# Tuning a minibinder against a MIP18 family-like protein

The target is a MIP18 family-like domain-containing protein from unclassified Chloroflexota.

Target sequence: MAEDTTPIVSDAEKQEKVLNALQAVLDPEIGLSVIDLDLIREVVFANEEAEVKMVLTTPFCPYGPMLINQIQSVSEQAAEMPVKVTVLPDKWEAPPWLR

Starting binder sequence: SRRVAEDAFKEWKDFIADNFPGVDVSYLYDISVDDLSINDFLDIHEEVYELIKEYYPDASPDLIDRFRELSSLFFRALVNHKLQ

Co-folded model of the target and the binder:
Amino acid sequence: MAEDTTPIVSDAEKQEKVLNALQAVLDPEIGLSVIDLDLIREVVFANEEAEVKMVLTTPFCPYGPMLINQIQSVSEQAAEMPVKVTVLPDKWEAPPWLR
Amino acid sequence: SRRVAEDAFKEWKDFIADNFPGVDVSYLYDISVDDLSINDFLDIHEEVYELIKEYYPDASPDLIDRFRELSSLFFRALVNHKLQ
């Protein structure tokens, strides 16, 4: 069996990669980064799988499923592992600079 | 622009008044988008939607979809106005 020479990446390093990649993901209604809008609440790793916990800006956005799929895809590419996206029941509040 | 946001707000309010007259939105007609925060609108939308569900539980899916669509249009217009 050929040995895998890929460097071992810590959970903290994987988290940073995921969050950095998610900077490019824009909320389709606002057109700003999901990171800047504070939509990404937690990124956790367990047993070679990641979970991204997020909120949506509004309950009426028709693009919610598309955004969730994009976050999953971008996070999987960045973390190089399967990602589950969990939408939290928490209500999003606009940040002070968008009040 | 301010005008775009005001027009979308009026359309949203008019749609509710026309289709869900049991839900009182009259107090919103004196509110300028300049005085309405994003969070204020989200709170108002939540309250209005809960009243629609309570008073109009048999509202057609098409009518509810239109309500959501107009809500999204105003939300986007309001955000763009605040970013100006």
């Amino acid at each position: 069996m050929a040995e895998d020479t890929t460097p071992i990446v810590s959970d903290a390093e994987k988290q940073e990669k995921v969050l950095n990649a998610l900077q490019a993901v824009l909320d389709p209604e606002i057109g700003l980064s999901v990171i800047d809008l504070d939509l990404i609440r937690e990124v956790v790793f367990a047993n070679e799988e990641a979970e991204v916990k997020m909120v949506l800006t509004t309950p009426f956005c028709p693009y919610g499923p598309m955004l969730i799929n994009q976050i999953q895809s971008v996070s999987e590419q960045a973390a190089e592992m399967p990602v589950k996206v969990t939408v939290l029941p928490d209500k999003w509040e606009a940040p002070p600079w968008l009040r | 622009s301010r005008r775009v946001a005001e027009d979308a707000f009026k359309e949203w309010k008019d749609f509710i008044a026309d289709n869900f007259p049991g839900v009182d939105v009259s107090y919103l007609y004196d509110i300028s988008v300049d005085d309405l925060s994003i969070n204020d609108f989200l709170d108002i939308h939540e309250e209005v939607y809960e009243l629609i569900k309570e008073y109009y539980p048999d509202a057609s899916p098409d009518l509810i979809d239109r309500f959501r669509e107009l809500s999204s249009l105003f939300f986007r217009a309001l955000v763009n106005h605040k970013l100006q």

Every structure and outcome here is a computational prediction, and none is a laboratory measurement.

## F41D

For F41D, the model expects binding to fall. Phe41, in the binder's helix 3, rests against target Phe60, whereas Asp41 finds no lasting partner, and other contacts around Phe60 shift. A carboxylate is probably a poor neighbor for that ring. The starting design remains the parent sequence.

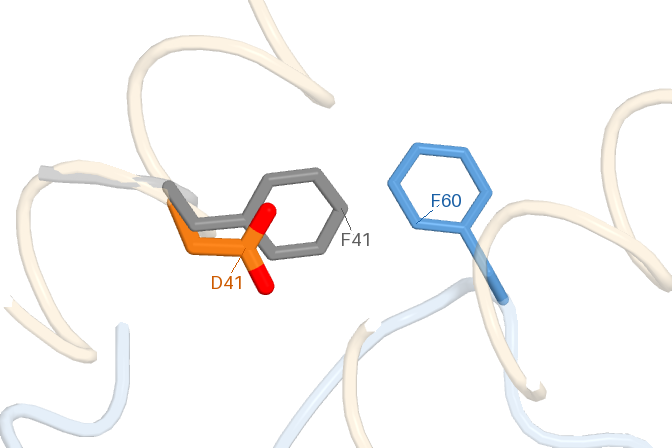
F41D beside target Phe60, with the old side chain gray, the new one orange and the target blue. Throughout, dashed lines are the polar contacts of just the one model drawn; the text goes by what most predictions agree on, which may be fewer bonds.

## S71K

For the S71K variant, we'd expect stronger binding than the parent's. Ser71, in the binder's helix 4, touches target Phe60, while the longer Lys71 forms a salt bridge with target Glu29. This charge pairing likely explains the gain. The variant becomes the parent sequence.

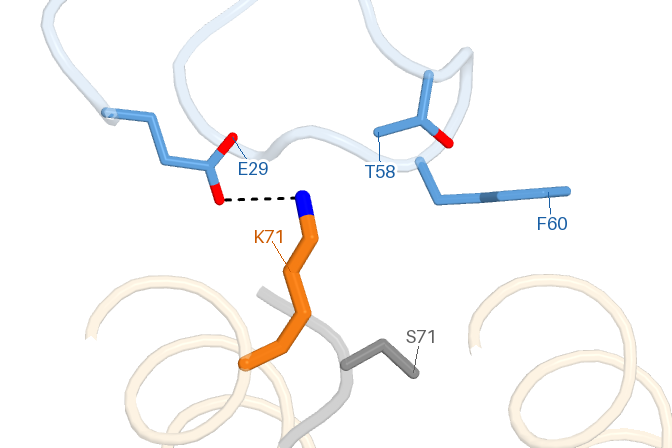
S71K with target Glu29, Thr58 and Phe60.

## N39M/E46D/K71S/F75L

If N39M/E46D/K71S/F75L is made, the binder is predicted to bind far worse. Its Ser71 gives up the salt bridge, and Met39 loses asparagine's hydrogen bonds to the backbone of target Trp92 and Ala94. Binder Asp46 gains a hydrogen bond to target Thr58, while Leu75 no longer reaches target Thr57. The lost polar contacts are plausible causes, though no replacement is isolated.

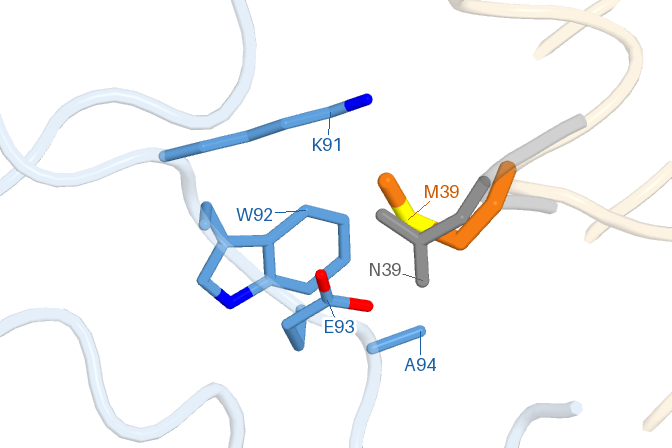
N39M with target Trp92, Glu93 and Ala94.

## N39D/F75Y

The N39D/F75Y pair severely compromises predicted affinity. The model cannot place this binder reliably, so only the parent's contacts offer clues. Binder Asp39 lacks the amide that donates hydrogen bonds, and Tyr75 may force a hydroxyl into the packing beside target Ile30 and Thr57.

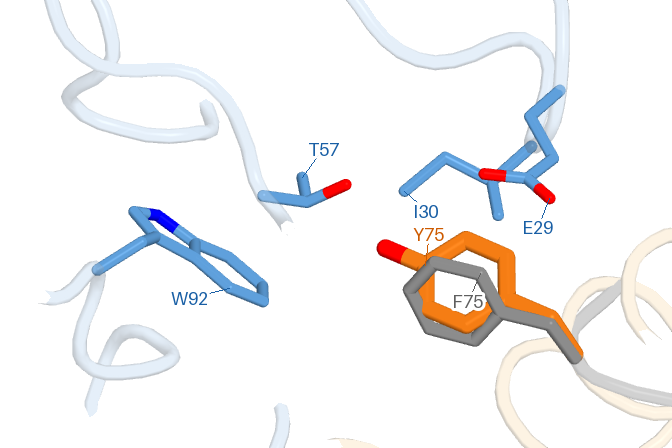
F75Y overlaid on the parent's pose, near target Glu29, Ile30 and Thr57.

## L42F/K71R/R76V/K82E

Set against the parent sequence, L42F/K71R/R76V/K82E is a much weaker predicted binder, with no dependable binding geometry. Binder Phe42 may crowd target Trp92, and Val76 cannot reproduce arginine's hydrogen bond to the backbone of target Glu29. The effects of binder Arg71 and Glu82 cannot be separated from these.

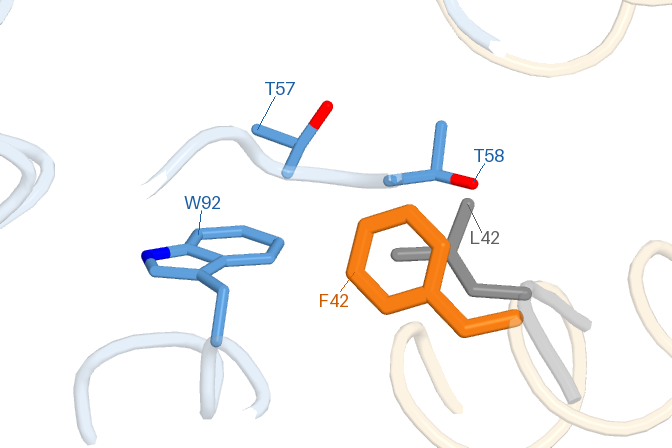
L42F overlaid on the parent's pose, near target Thr57, Thr58 and Trp92.

## S37T/R68F

For S37T/R68F, the model expects binding to rise. Binder Phe68 lies against target Pro62 as arginine did, and an aromatic face may suit the proline ring better. Thr37, in a binder loop, still only grazes target Arg99, but its neighbor Ile38 gains a backbone-to-backbone hydrogen bond with that residue. Either replacement could be responsible, and both enter the parent sequence.

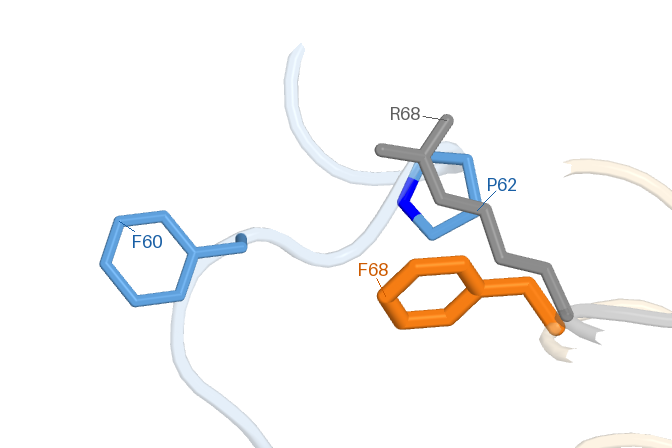
R68F with target Phe60 and Pro62.

## N39M/Y49I/S72P/F75L

For N39M/Y49I/S72P/F75L, we'd expect weaker binding than the parent's. Binder Met39 again forfeits the hydrogen bonds to the target backbone, while Ile49 and Leu75 lose touch with target Phe60 and Thr57, respectively. Binder Pro72 drops serine's hydrogen bond to target Glu29 and may strain helix 4. Any of these could contribute.

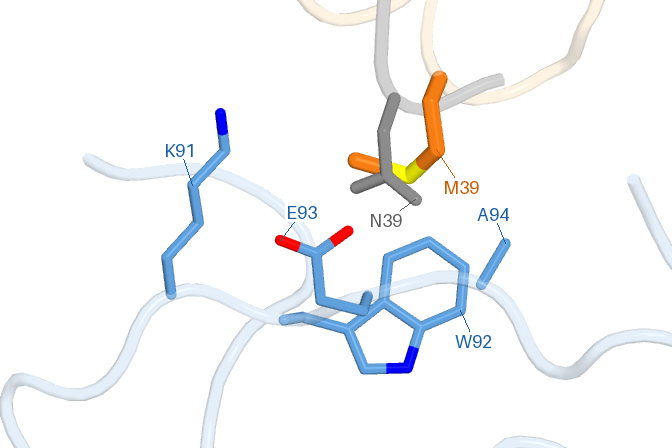
N39M beside target Lys91, Trp92, Glu93 and Ala94.

## E46D/E50I/K53N/F75L

With E46D/E50I/K53N/F75L, the binder is predicted to bind better. Its shorter Asp46 trades contact with target Pro59 for a hydrogen bond to Thr58 and packing against Phe60. Binder Ile50 also settles against Phe60, which glutamate only brushed, while Asn53 makes no lasting contact. Binder Leu75 keeps target Glu29 and Ile30 but releases Thr57, which binder Leu42 picks up.

A more hydrophobic setting for target Phe60 may help, though the credit belongs to the group. E46D and F75L both appear in earlier losing variants, so a poor combination does not condemn each member. All four replacements join the parent sequence.

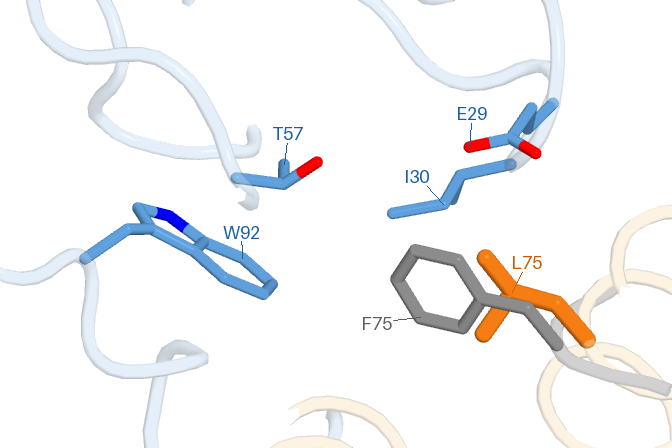
F75L with target Glu29, Ile30, Thr57 and Trp92.

## D46K/F68L/S72N/R76K

The D46K/F68L/S72N/R76K replacements sharply reduce predicted affinity. Binder Lys46 and Asn72 lose the hydrogen bonds to target Thr58 and Glu29, and Leu68 leaves target Pro62. Where binder Arg76 bonds to the backbone of target Pro28, Glu29 and Ile30, lysine holds only Pro28. These losses probably add up.

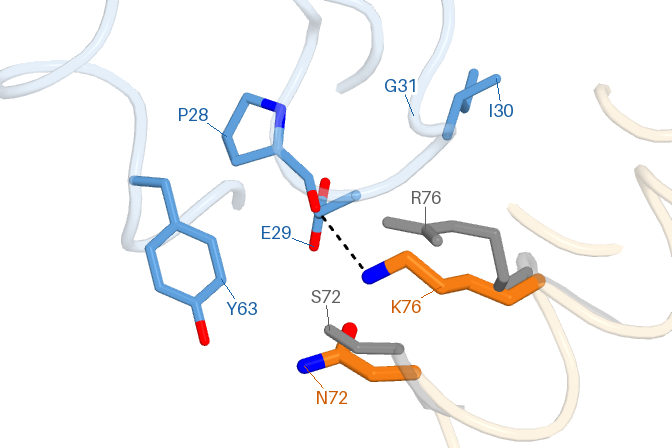
R76K and S72N with target Pro28, Glu29, Ile30 and Tyr63.

## I38R/I50V/F68Y/V79M

Compared with the parent sequence, I38R/I50V/F68Y/V79M is modelled as a far weaker binder, and its placement is uncertain. In the parent, Ile38 and Val79 cover a hydrophobic patch formed by target Ile30, Trp92 and Leu98. Putting a charged arginine there is a likely problem, although the other replacements may contribute.

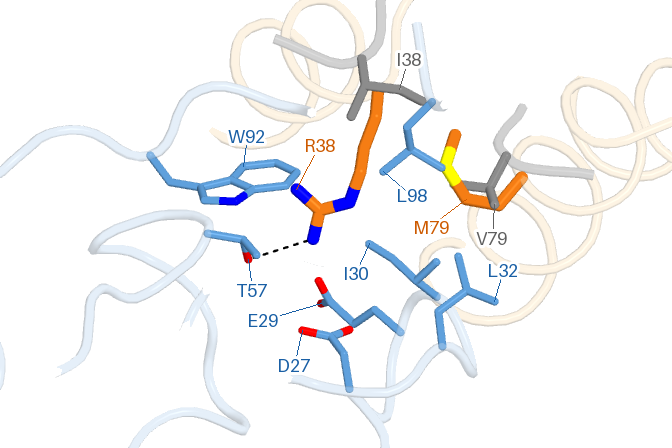
I38R and V79M overlaid on the parent's pose, near target Ile30, Trp92 and Leu98.

## F15Y/S32D/I38L/Y49I

For F15Y/S32D/I38L/Y49I, the model expects binding to hold. Binder positions 15 and 32 make no stable target contact before or after. Binder Leu38 exchanges target Trp92 for Ala94 while keeping Leu98 and the backbone bond to Arg99, and binder Ile49 still meets target Phe60. Hydrophobic substitutes seem tolerable here, but the parent sequence is retained.

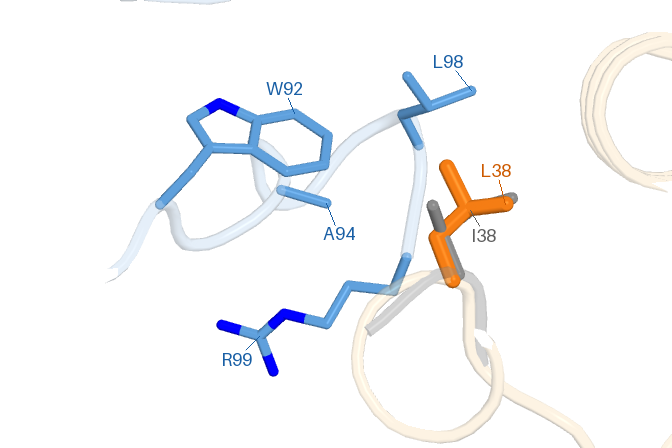
I38L with target Trp92, Ala94, Leu98 and Arg99.

## Y49Q/R76K

For Y49Q/R76K, we'd expect binding to be weaker than the parent's. Binder Gln49 still touches target Phe60, but Lys76 loses the hydrogen bonds to the target backbone and merely skims Glu29. This suggests that positive charge alone cannot stand in for arginine's branched donor group, though a cost from Y49Q is possible too.

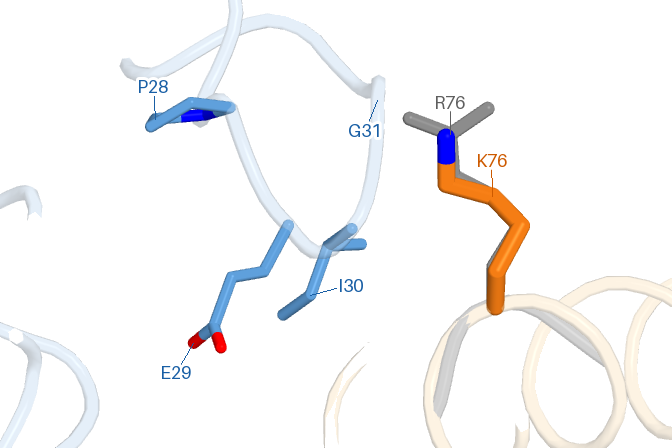
R76K with target Pro28, Glu29, Ile30 and Gly31.

## D46E/L63V/F68E/V79I

If D46E/L63V/F68E/V79I is made, binding is predicted to worsen. Binder Glu46 keeps its charge but loses the hydrogen bond to target Thr58, hinting that length matters, and Glu68 abandons target Pro62. Binder Ile79 preserves valine's contacts, although nearby Leu75 slips off target Ile30. Binder position 63 stays out of the interface.

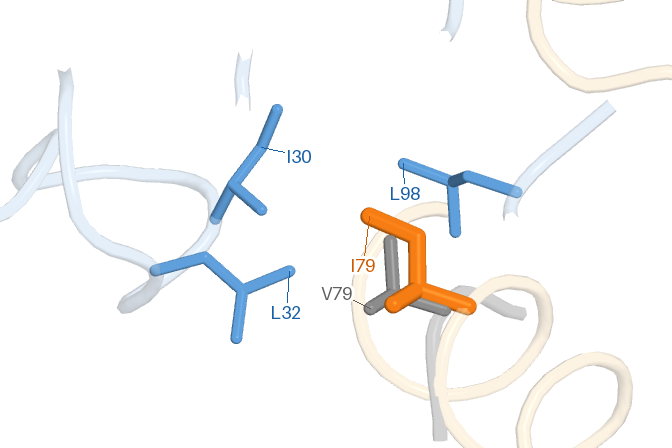
V79I with target Ile30, Leu32 and Leu98.

## I38F/K71M/L75P/L83P

The I38F/K71M/L75P/L83P combination greatly lowers predicted affinity, and no trustworthy complex emerges. Binder Met71 cannot form the salt bridge to target Glu29, and prolines replace interface leucines in helix 4, where they may disrupt the backbone. The bulkier binder Phe38 might also fit poorly against target Trp92 and Leu98.

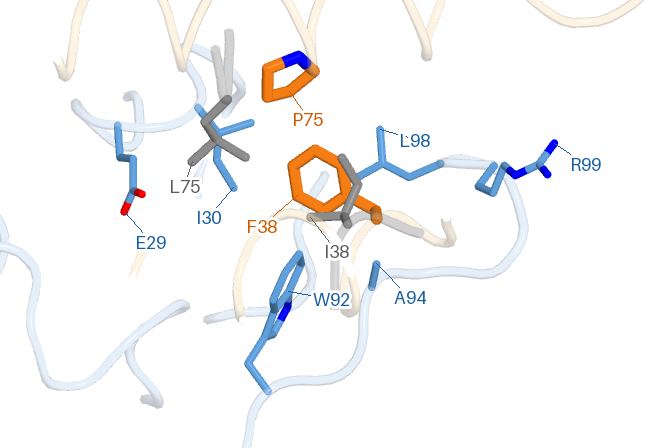
I38F and L75P overlaid on the parent's pose, near target Glu29, Ile30, Trp92 and Leu98.

## V79P/L83I

Set against the parent sequence, V79P/L83I is a weaker predicted binder. Its Pro79 keeps target Leu98 but loses Ile30, and its Ile83 lacks leucine's contacts with target Leu32, Trp97 and Leu98. The backbone bond between binder Ile38 and target Arg99 also disappears. Both reduced packing and helix distortion may be involved.

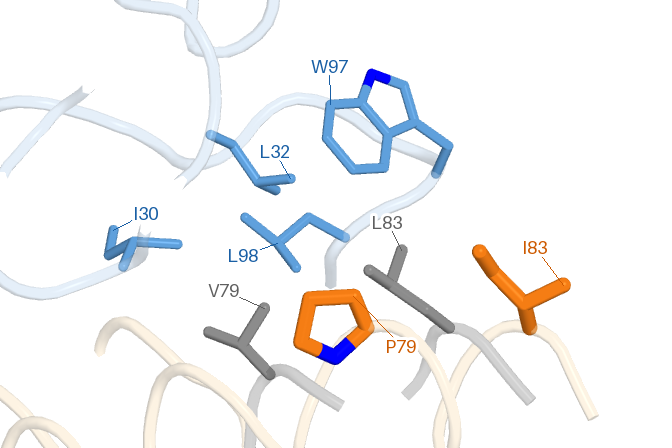
V79P and L83I with target Ile30, Leu32, Trp97 and Leu98.

## N39S/V79A

For N39S/V79A, the model expects binding to fall. Binder Ser39 hydrogen-bonds to target Glu93 and the Ala94 backbone but misses the backbone of Trp92. Binder Ala79 hardly reaches target Ile30 and Leu98, which valine contacts fully. Both new side chains may simply be too short.

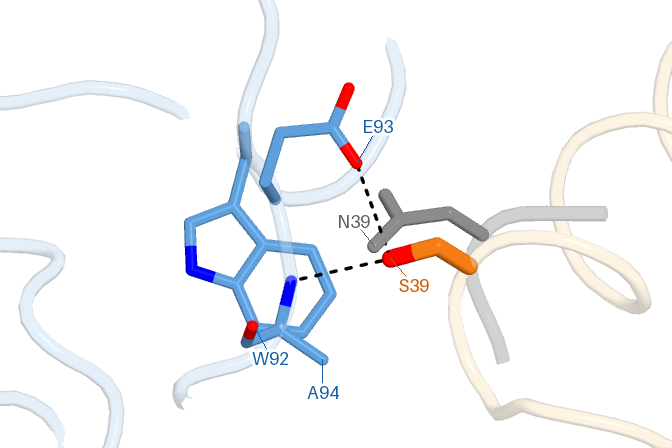
N39S with target Trp92, Glu93 and Ala94.

## L42N/D43Y/D46M/L75I

For L42N/D43Y/D46M/L75I, we'd expect weaker binding than the parent's. Binder Asn42 gains a hydrogen bond to the backbone of target Thr57 but leaves Trp92. Binder Tyr43 loses the salt bridge to target Lys91, and Met46 the hydrogen bond to target Thr58, while binder Ile75 keeps leucine's partners. The new contacts apparently fail to offset the losses.

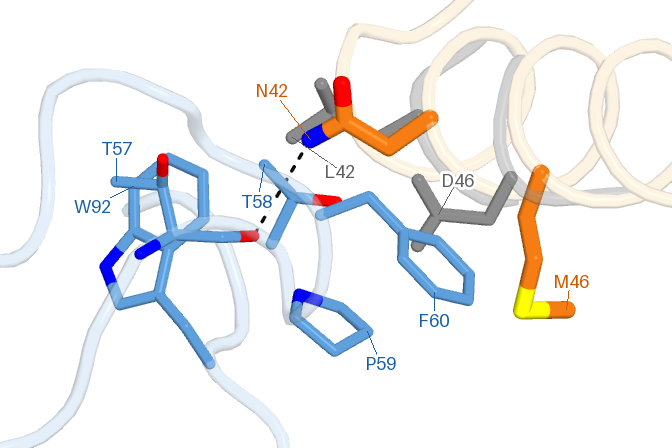
L42N and D46M with target Thr57, Thr58, Phe60 and Trp92.

## V79M

If V79M is made alone, the binder is expected to bind worse. Its Met79 touches target Ile30 and Leu98 just as valine does, so these contacts do not explain the result. Elsewhere, binder Asp46 and Ser72 lose their hydrogen bonds to target Thr58 and Glu29, suggesting that the longer side chain nudges the interface out of register.

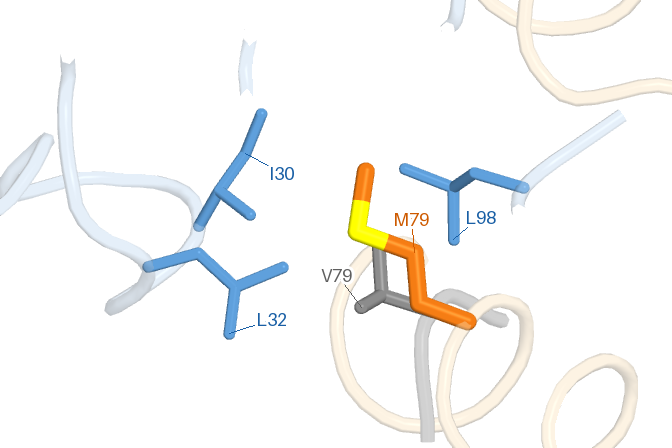
V79M with target Ile30, Leu32 and Leu98.

## R76V

The R76V replacement compromises predicted affinity. Binder Val76 has no side-chain donor for the backbone of target Pro28, Glu29 and Ile30, and binder Ser72 also lets go of Glu29. As a lone replacement, it supports the inference that arginine anchors this target loop. The parent sequence stays unchanged.

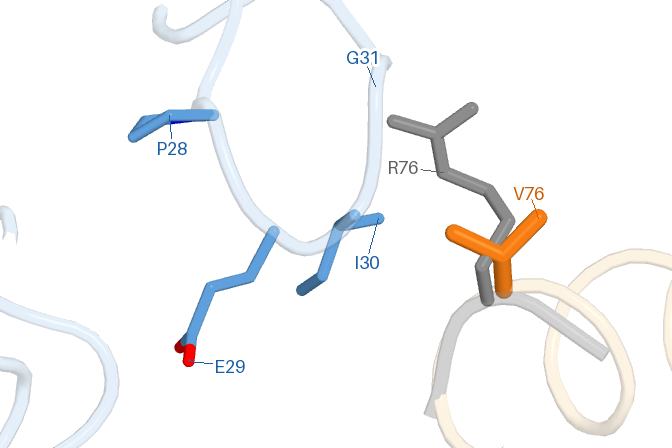
R76V with target Pro28, Glu29, Ile30 and Gly31.

## The resulting design

The best design overall is the one reached with E46D/E50I/K53N/F75L, which also carries S71K and S37T/R68F. It is predicted to bind far better than the starting design, and its interface is modelled with confidence.

Final binder sequence: SRRVAEDAFKEWKDFIADNFPGVDVSYLYDISVDDLTINDFLDIHDEVYILINEYYPDASPDLIDRFFELKSLFLRALVNHKLQ

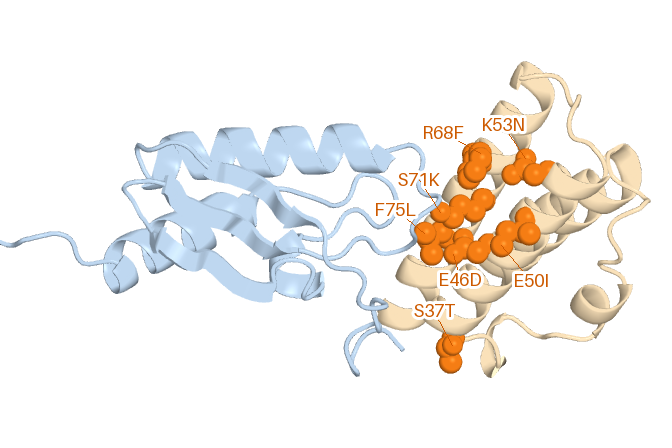
The final complex, with the target pale blue, the binder pale orange and side chains that differ from the start shown as orange spheres.

## What this target wants from a binder

The predictions favor a binder whose helices 3 and 4 meet the target's loops with both hydrophobic packing and well-placed polar groups. On helix 3, they favor isoleucine or leucine at 38 against target Leu98, and leucine at 42 against target Thr57 and Trp92. Asparagine at 39 serves the backbone of target Trp92 and Ala94, while aspartates at 43 and 46 pair with target Lys91 and Thr58. Target Phe60 appears to prefer nonpolar surfaces, supplied by binder Tyr49 and Ile50.

On helix 4, single replacements give the clearest support to Lys71 for the salt bridge with target Glu29, Arg76 for the backbone of that same loop, and a compact Val79 against target Ile30 and Leu98. The evidence for binder Phe68 on target Pro62, Ser72 on target Glu29, and leucines at 75 and 83 comes from combinations and is less certain.

The predictions argue against prolines in helix 4, aspartate at binder position 41, methionine at 79 and removal of the arginine at 76. More tentatively, they disfavor a positive charge at 38 and replacements that sacrifice the hydrogen bonds at 39 or 46. Even a replacement that preserves charge can lose a modelled contact when its length or shape differs.